# Substitutions in a minibinder against a gamma-butyrobetaine hydroxylase-like domain

The target is a bacterial gamma-butyrobetaine hydroxylase-like N-terminal domain-containing protein.

Target sequence: MSNNLSIKDFETMNEFILVSFSDNTESIISLEDLRKNCPCADCAGETDALGNVYKGPPKKLNDHSYQISGLQPVGYYGLRPFWRDGHSTGIFTIELLKELSD

Starting minibinder: SAEIFDMFRKYFLVGVLIVKYYKAKGDDKRLYEQMYLLLQDAVRRSGLSPEEVLRTLREVRRREAKTASPRERRDMREFMRLAIKALRELAQ

A model of the two together, with the target as the first chain:
Amino acid sequence: MSNNLSIKDFETMNEFILVSFSDNTESIISLEDLRKNCPCADCAGETDALGNVYKGPPKKLNDHSYQISGLQPVGYYGLRPFWRDGHSTGIFTIELLKELSD
Amino acid sequence: SAEIFDMFRKYFLVGVLIVKYYKAKGDDKRLYEQMYLLLQDAVRRSGLSPEEVLRTLREVRRREAKTASPRERRDMREFMRLAIKALRELAQ
């Protein structure tokens, strides 16, 4: 299973990120898909005690919302993008990165 | 070298994905623009001539095609067609 995977390297290429894993596989994800699937509470919503997902009003995204200013590793298992609109609260796990990869 | 091959494997994988992604959107203008930028970056970062870049990409294709589906091979062919065009422009 992927529980023992770690992130070996990552980089931005064109409008994509490429993430290399310790098993020599890669995830390649568009910046658009990465931003649209941000897992933070503001983007993905919060689950209440009854299991209902609550999302606040839609955020207004602009061109800078899909431009990345940085990627920061979180331990060995996640990445935190810094977007040019100032958003940086999402942490993408290896599992999510693999799910979003084409 | 092994390091150069690994670098161009990444460019190849992203390039083939650019073909798939922008063809699905029906955006041929954006497809070529992204291909040109990708190959420009590859030439710049590698320090290789456009001719050497093309030769290396052909080697990567030979390896990647061995396990590729027919659809993936079609996308690889289109990537190579666009890459040749872009590298010829970069050589001028």

All structures and outcomes here are computed predictions rather than measurements, and real binding may differ.

## Step 1: Arg9 to Ala

Is predicted binding lower or higher after changing the binder's Arg9 to Ala? Lower. Arg9, on helix 1, forms a salt bridge with the target's Glu26, and the short, uncharged alanine makes no lasting contact. The binder's Val14 picks up the target's Leu18, apparently without making up the loss. The starting design remains the running best.

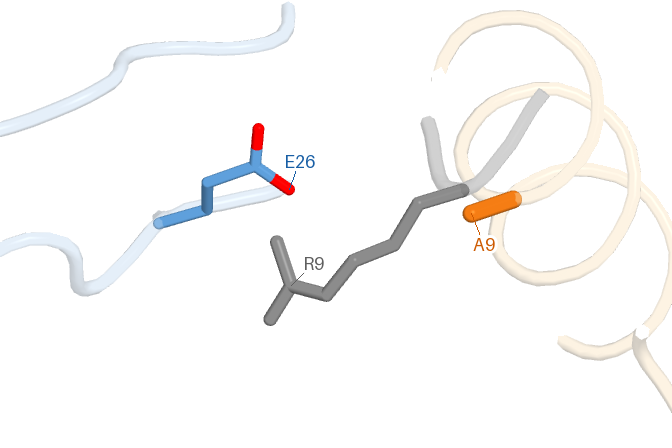
Arg9 to Ala, with the old side chain in gray, the new one in orange and the target's Glu26 in blue. Only one of the repeated predictions is pictured each time, with dashes for its possible hydrogen bonds; only those that persist from model to model count as bonds in the text.

## Step 2: Leu13 to Pro

Does Leu13 to Pro hurt binding? Yes, predicted binding suffers. Leu13 only grazes the target's Glu26 and Ile28, yet with proline the binder cannot be placed reliably. Proline lacks the backbone hydrogen a helix needs, so it probably distorts helix 1.

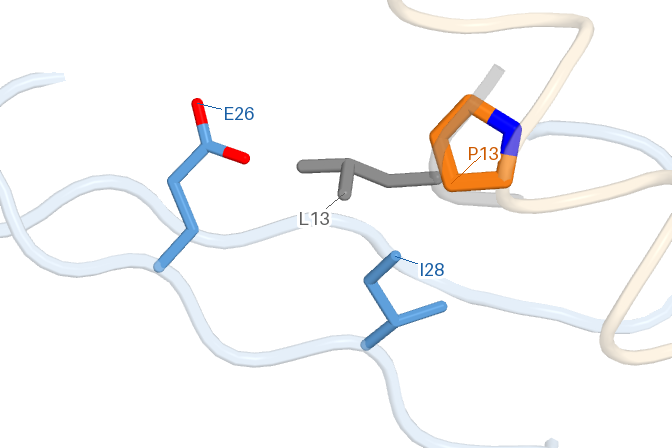
Leu13 to Pro beside the target's Glu26 and Ile28.

## Step 3: Gln34 to Asn

Does the Gln34 to Asn variant hold onto the target as well as before? No, it is predicted to hold less well. Gln34, on helix 2, hydrogen-bonds to the target's Asn14 and rests against Glu15. The variant has no dependable pose. Asparagine offers the same amide on a shorter stem, which suggests that reach matters.

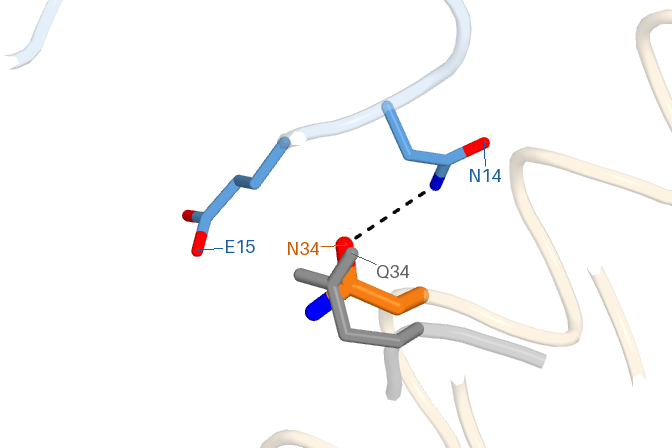
Gln34 to Asn with the target's Asn14 and Glu15.

## Step 4: Lys10 to Glu

Is modelled binding lower or higher after Lys10 to Glu? Much lower. Lys10, on helix 1, forms salt bridges with the target's Asp9 and Glu11 and leans on Leu18. Glutamate reverses the charge beside those acids, and repulsion may be why no convincing complex emerges.

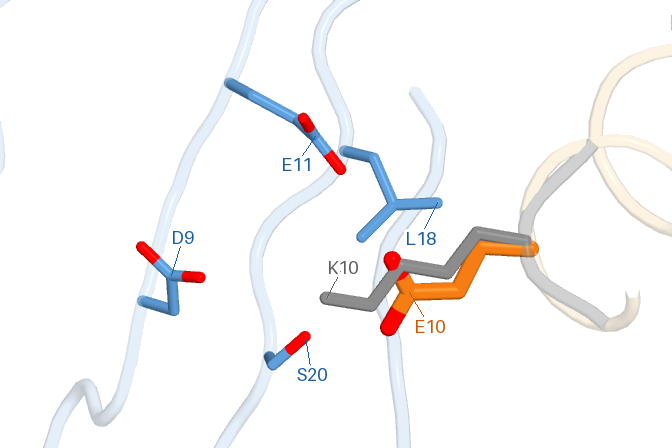
Lys10 to Glu, overlaid on the earlier pose, with the target's Asp9, Glu11, Leu18 and Ser20.

## Step 5: Tyr11 to His

Does Tyr11 to His harm binding? No, it is predicted to help. Both rings sit on helix 1 against the target's Met13, and the binder's Leu13 now settles onto the target's Ile28. The smaller ring may let the helix seat more comfortably. This variant becomes the running best.

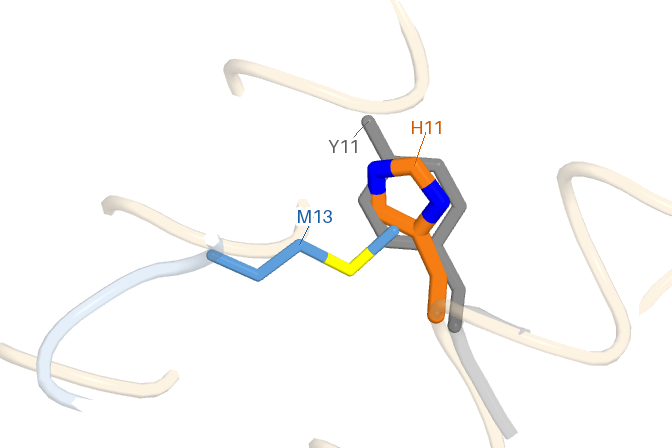
Tyr11 to His next to the target's Met13.

## Step 6: Leu17 to Gln

With Leu17 to Gln, does the binder hold on as well? Yes, and the prediction is even better. Leu17, on helix 1, touches the target's Phe16, Ile28 and Asp102, and glutamine keeps Phe16 and Ile28. The binder's Leu13 shifts from the target's Ile28 to Glu26.

These contacts do not explain the gain, though a polar tip may suit the edge of a hydrophobic patch. Gln17 joins His11 in the running best.

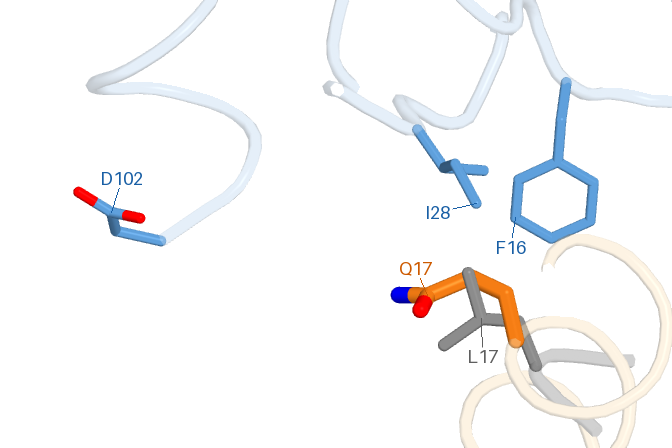
Leu17 to Gln with the target's Phe16, Ile28 and Asp102.

## Step 7: Ile84 to Arg

Does predicted binding fall or rise after Ile84 to Arg? Neither; it is essentially the same. Position 84 lies on helix 4, away from the target, and neither side chain makes a lasting contact. The running best keeps Ile84.

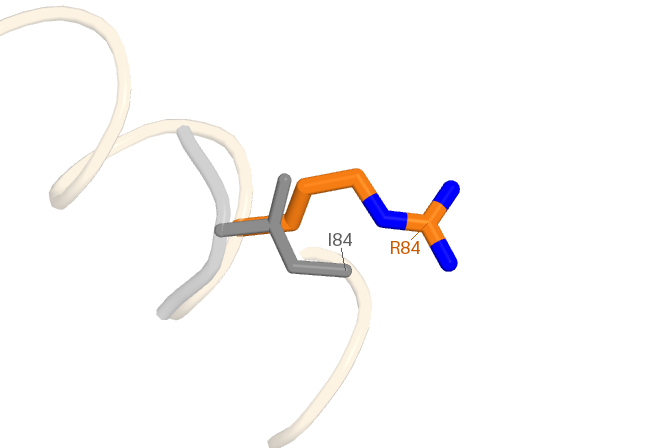
Ile84 to Arg, with no target residue near enough to draw.

## Step 8: Arg9 to Phe, Arg30 to Leu and Leu38 to Ala

Do Arg9 to Phe, Arg30 to Leu and Leu38 to Ala hurt binding? Yes, predicted binding suffers badly. Phe9 touches the target's Glu26 but cannot pair with its charge. On helix 2, Leu30 gives up the salt bridge to the target's Glu15, and Ala38 only brushes Asn14 where leucine covered Met13 and Asn14.

The binder's Val14 also loses the target's Leu18 and Ile28. Charge pairing and packing erode together, so no single substitution can take the blame.

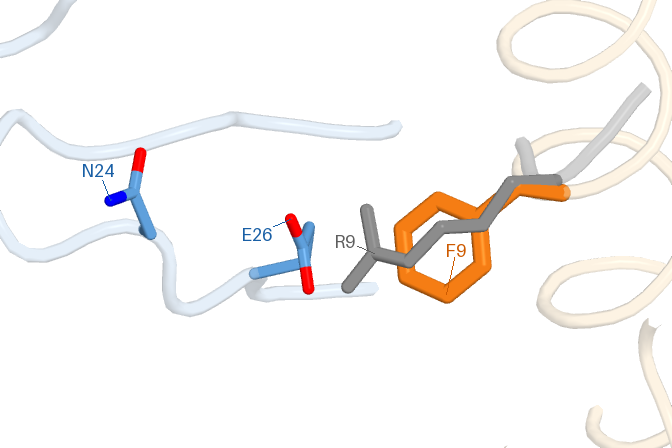
Arg9 to Phe with the target's Asn24 and Glu26.

## Step 9: Leu13 to Tyr

Does the Leu13 to Tyr variant keep its grip? No, its modelled hold is weaker. Tyrosine lies against the target's Ile28 instead of Glu26, and the binder's Val14 loses the target's Leu18. The bulky ring may disturb its neighbor's fit. Leu13 stays.

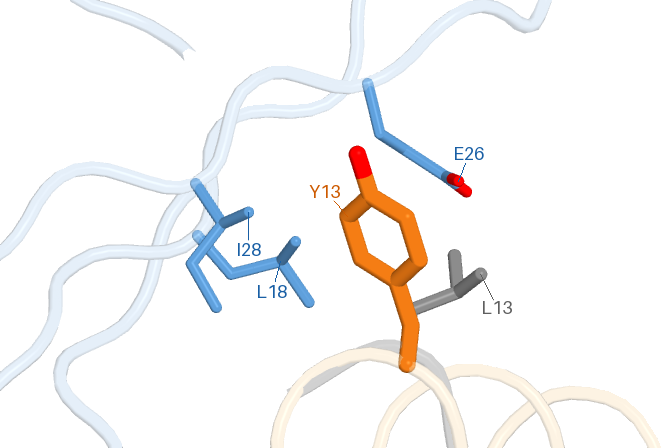
Leu13 to Tyr among the target's Leu18, Glu26 and Ile28.

## Step 10: Leu13 to Ala, Tyr21 to Val and Leu38 to Lys

Is predicted binding lower or higher with Leu13 to Ala, Tyr21 to Val and Leu38 to Lys? Far lower. In the running best, Leu13 meets the target's Glu26, and Leu38 meets its Met13 and Asn14. Tyr21, on helix 1, covers the target's Phe16 and Ser30 and hydrogen-bonds to Glu32.

Shrinking two side chains and charging another plausibly strips away this packing, but the variant's placement is too uncertain to show how.

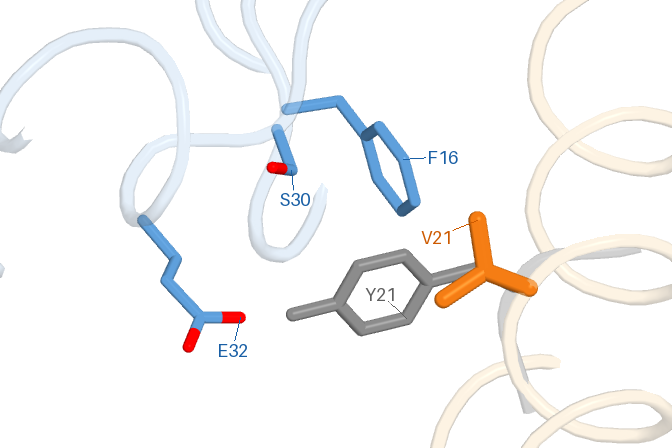
Tyr21 to Val, overlaid on the earlier pose, with the target's Phe16, Ser30 and Glu32.

## Step 11: Phe8 to Ile, Ile18 to Met and Met35 to Val

Do Phe8 to Ile, Ile18 to Met and Met35 to Val cost any binding? No, together they are predicted to help. Met18, on helix 1, contacts the target's Asn14 and Phe16 as isoleucine did. Positions 8 and 35, on helices 1 and 2, have no stable target contact before or after.

Elsewhere, the binder's Val14 adds packing against the target's Phe16 and Tyr21 against the target's Glu32, while Lys10 loses its bridge to the target's Asp9. The helices may settle differently, though no substitution can be credited alone. All three enter the running best.

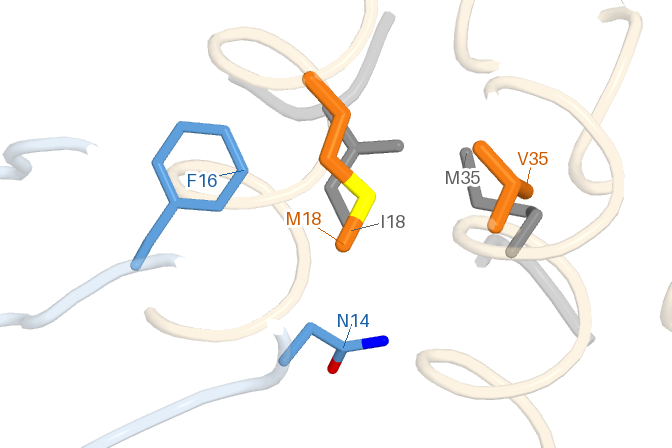
Ile18 to Met and Met35 to Val with the target's Asn14 and Phe16.

## Step 12: Arg45 to Asn

Does the binder hold on as well after Arg45 to Asn? Yes, just as well in the prediction. Asparagine drops the salt bridge from helix 2 to the target's Glu11 with no replacement, so that pairing appears dispensable. With nothing gained, Arg45 stays.

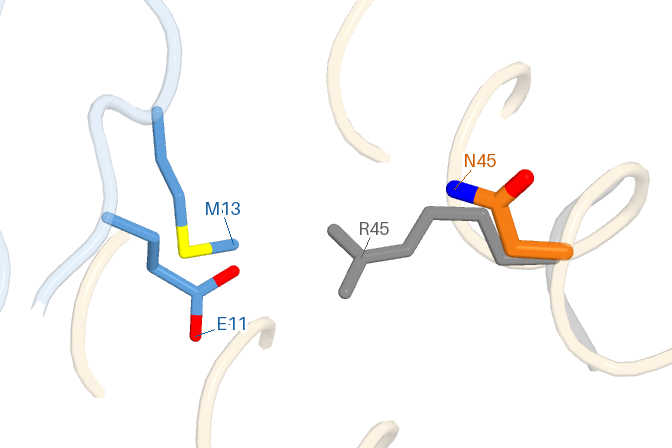
Arg45 to Asn near the target's Glu11 and Met13.

## Step 13: Lys10 to Leu, Lys20 to Arg and Tyr21 to Ile

Is computed binding weaker or stronger after Lys10 to Leu, Lys20 to Arg and Tyr21 to Ile? Much weaker. Leu10 keeps the target's Leu18 and adds Glu26, and Arg20 hydrogen-bonds to the backbone of the target's Asp102, which lysine hardly reached. However, Ile21 retains only the target's Phe16, giving up Ser30 and Glu32, and the binder's Val14 loses the target's Leu18. The missing tyrosine is a likely contributor, though it is not tested alone.

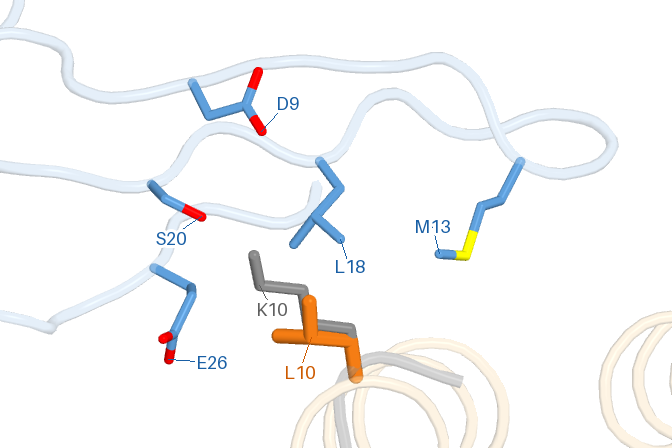
Lys10 to Leu with the target's Asp9, Met13, Leu18, Ser20 and Glu26.

## Step 14: Gln17 to His

Does Gln17 to His hurt binding? No, it is predicted to be essentially neutral. Histidine, also polar, keeps the target's Phe16 and Ile28. The binder's Lys10 regains the target's Asp9, perhaps offsetting the packing that Val14 and Tyr21 lose against the target's Phe16 and Glu32, respectively. Gln17 stays.

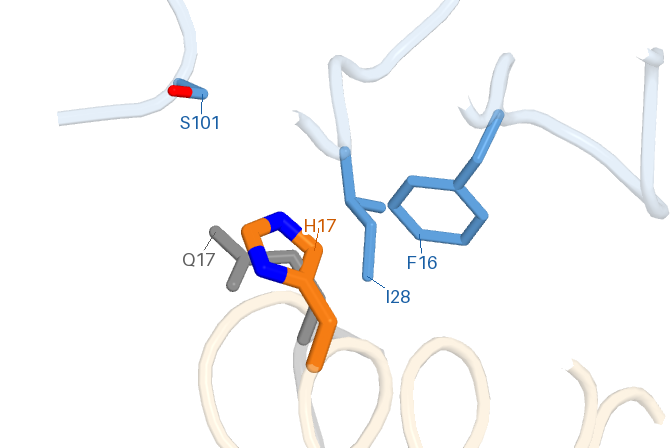
Gln17 to His with the target's Phe16, Ile28 and Ser101.

## Step 15: Arg9 to Thr, Tyr21 to Phe and Arg45 to Glu

With Arg9 to Thr, Tyr21 to Phe and Arg45 to Glu, is the hold as good? No, it is expected to be weaker. Phe21 preserves the ring packing but has no hydroxyl to bond with the target's Glu32. Thr9 and Glu45 abandon the salt bridges to the target's Glu26 and Glu11, and the binder's Val14 slips off the target's Leu18. Losing Arg9 was costly in step 1 and may be again, but the effects cannot be separated.

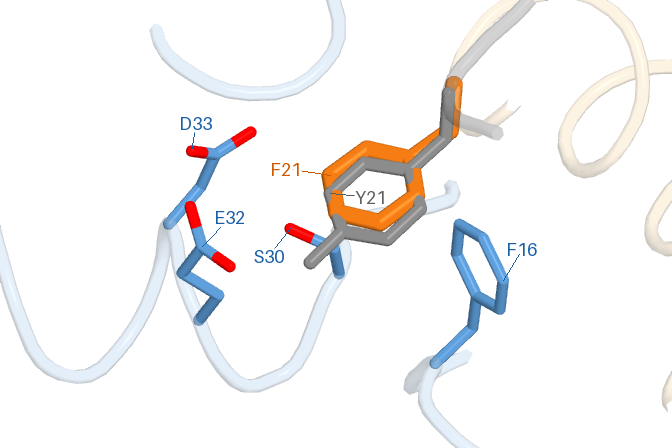
Tyr21 to Phe with the target's Phe16, Ser30, Glu32 and Asp33.

## Step 16: Gln34 to Tyr

Is predicted binding lower or higher after Gln34 to Tyr? Far lower. Tyrosine touches the target's Asn14 and Glu15, but trades the hydrogen bonding with Asn14 for a bond to Glu15. The binder's Arg30 loses its bridge to that glutamate, and its Gln17 leaves the target's Phe16. Together with step 3, this suggests a site that suits glutamine's particular length and shape.

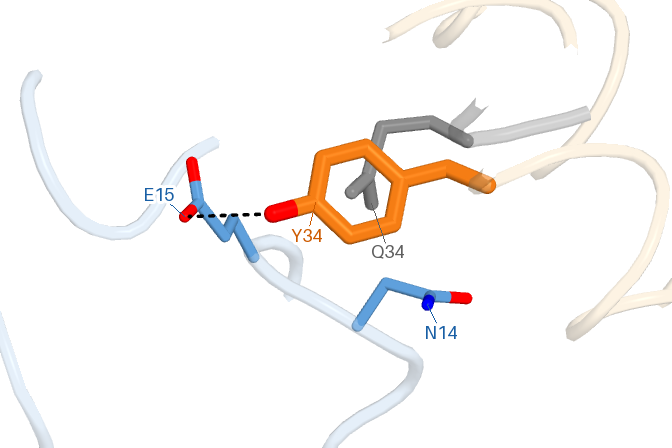
Gln34 to Tyr beside the target's Asn14 and Glu15.

## Step 17: Lys20 to His

Does Lys20 to His set binding back? No, the prediction is essentially unchanged. Lys20, on helix 1, only skims the target's Asp102, so probably little is lost when histidine makes no regular contact. The running best keeps lysine.

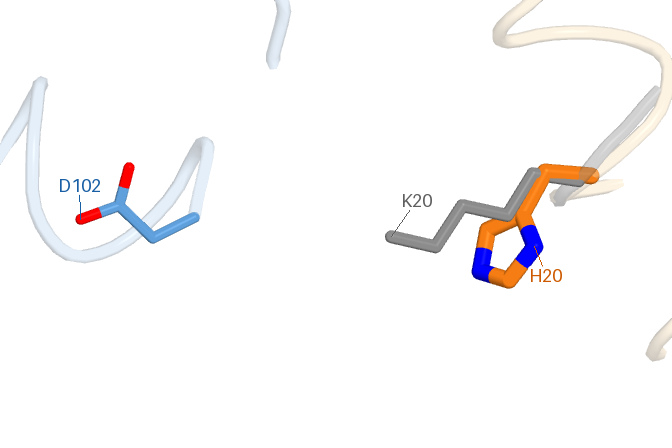
Lys20 to His near the target's Asp102.

## Step 18: Val14 to Leu, Gln34 to Ser and Arg45 to Met

Does the binder hold as well with Val14 to Leu, Gln34 to Ser and Arg45 to Met? No, its predicted hold is far weaker. Leu14 keeps the target's Met13, Phe16 and Ile28 but misses Leu18. Ser34 retains only the backbone hydrogen bond with the target's Asn14, and Met45 cannot bridge to the target's Glu11.

The binder's His11, Gln17 and Tyr21 all lose packing too. Earlier steps point more toward position 34 than 45, while Leu14's share is unknown.

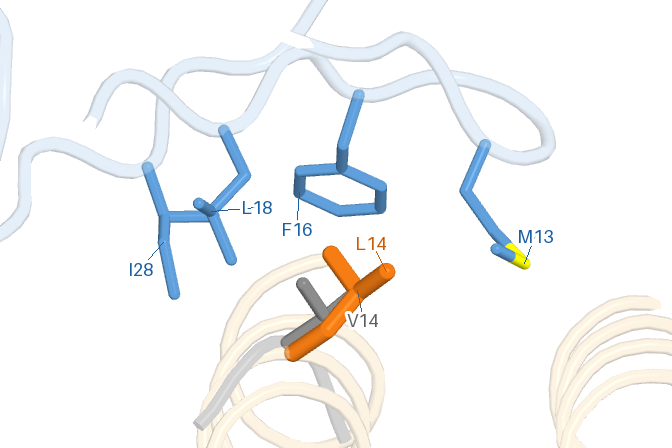
Val14 to Leu among the target's Met13, Phe16, Leu18 and Ile28.

## Step 19: Asp6 to Ser, Gln17 to His and Arg58 to Glu

Does modelled binding drop or climb after Asp6 to Ser, Gln17 to His and Arg58 to Glu? Neither; it stays about level. Positions 6 and 58, on helices 1 and 3, make no lasting target contact, and His17 again keeps the target's Phe16 and Ile28. Much as in step 14, the binder's Lys10 recovers its bridge to the target's Asp9 while the binder's Val14 and Tyr21 shed some packing. None of these substitutions is kept.

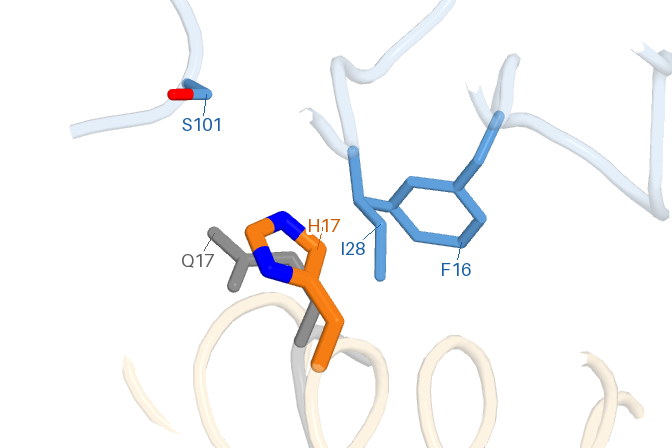
Gln17 to His beside the target's Phe16, Ile28 and Ser101.

## What this target wants from a binder

The best design overall comes from step 11 and is predicted to bind far better than the start, with a confidently modelled interface. It carries Phe8 to Ile, Tyr11 to His, Leu17 to Gln, Ile18 to Met and Met35 to Val.

Final sequence: SAEIFDMIRKHFLVGVQMVKYYKAKGDDKRLYEQVYLLLQDAVRRSGLSPEEVLRTLREVRRREAKTASPRERRDMREFMRLAIKALRELAQ

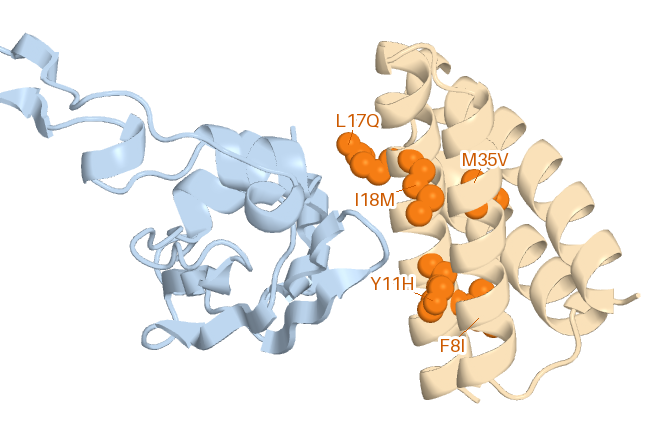
The final complex, with the target in pale blue, the binder in pale orange and side chains that differ from the start as orange spheres.

The target offers a hydrophobic strand surface of Met13, Phe16, Leu18 and Ile28, bordered by acidic residues. The predictions favor covering it with the binder's helix 1, with Val14 at the center, histidine over tyrosine at 11, leucine at 13, and a polar residue that still packs, glutamine or histidine, at 17. Met18 is supported only in combination with Ile8 and Val35.

Around that patch, they favor glutamine at 34 for hydrogen bonding to the target's Asn14, and arginine at 9 opposite the target's Glu26. Tyr21 supplies both a ring for the target's Phe16 and a hydroxyl for its Glu32. That tyrosine looks worth keeping, as do the binder's Arg30 and Leu38, although each was changed only alongside other positions. The binder's positions 20, 45 and 84 tolerate the single substitutions tried.

The predictions argue against glutamate in place of the binder's Lys10, proline or tyrosine at 13, a shorter or bulkier side chain at 34, and removing several charge pairs or packing contacts at once.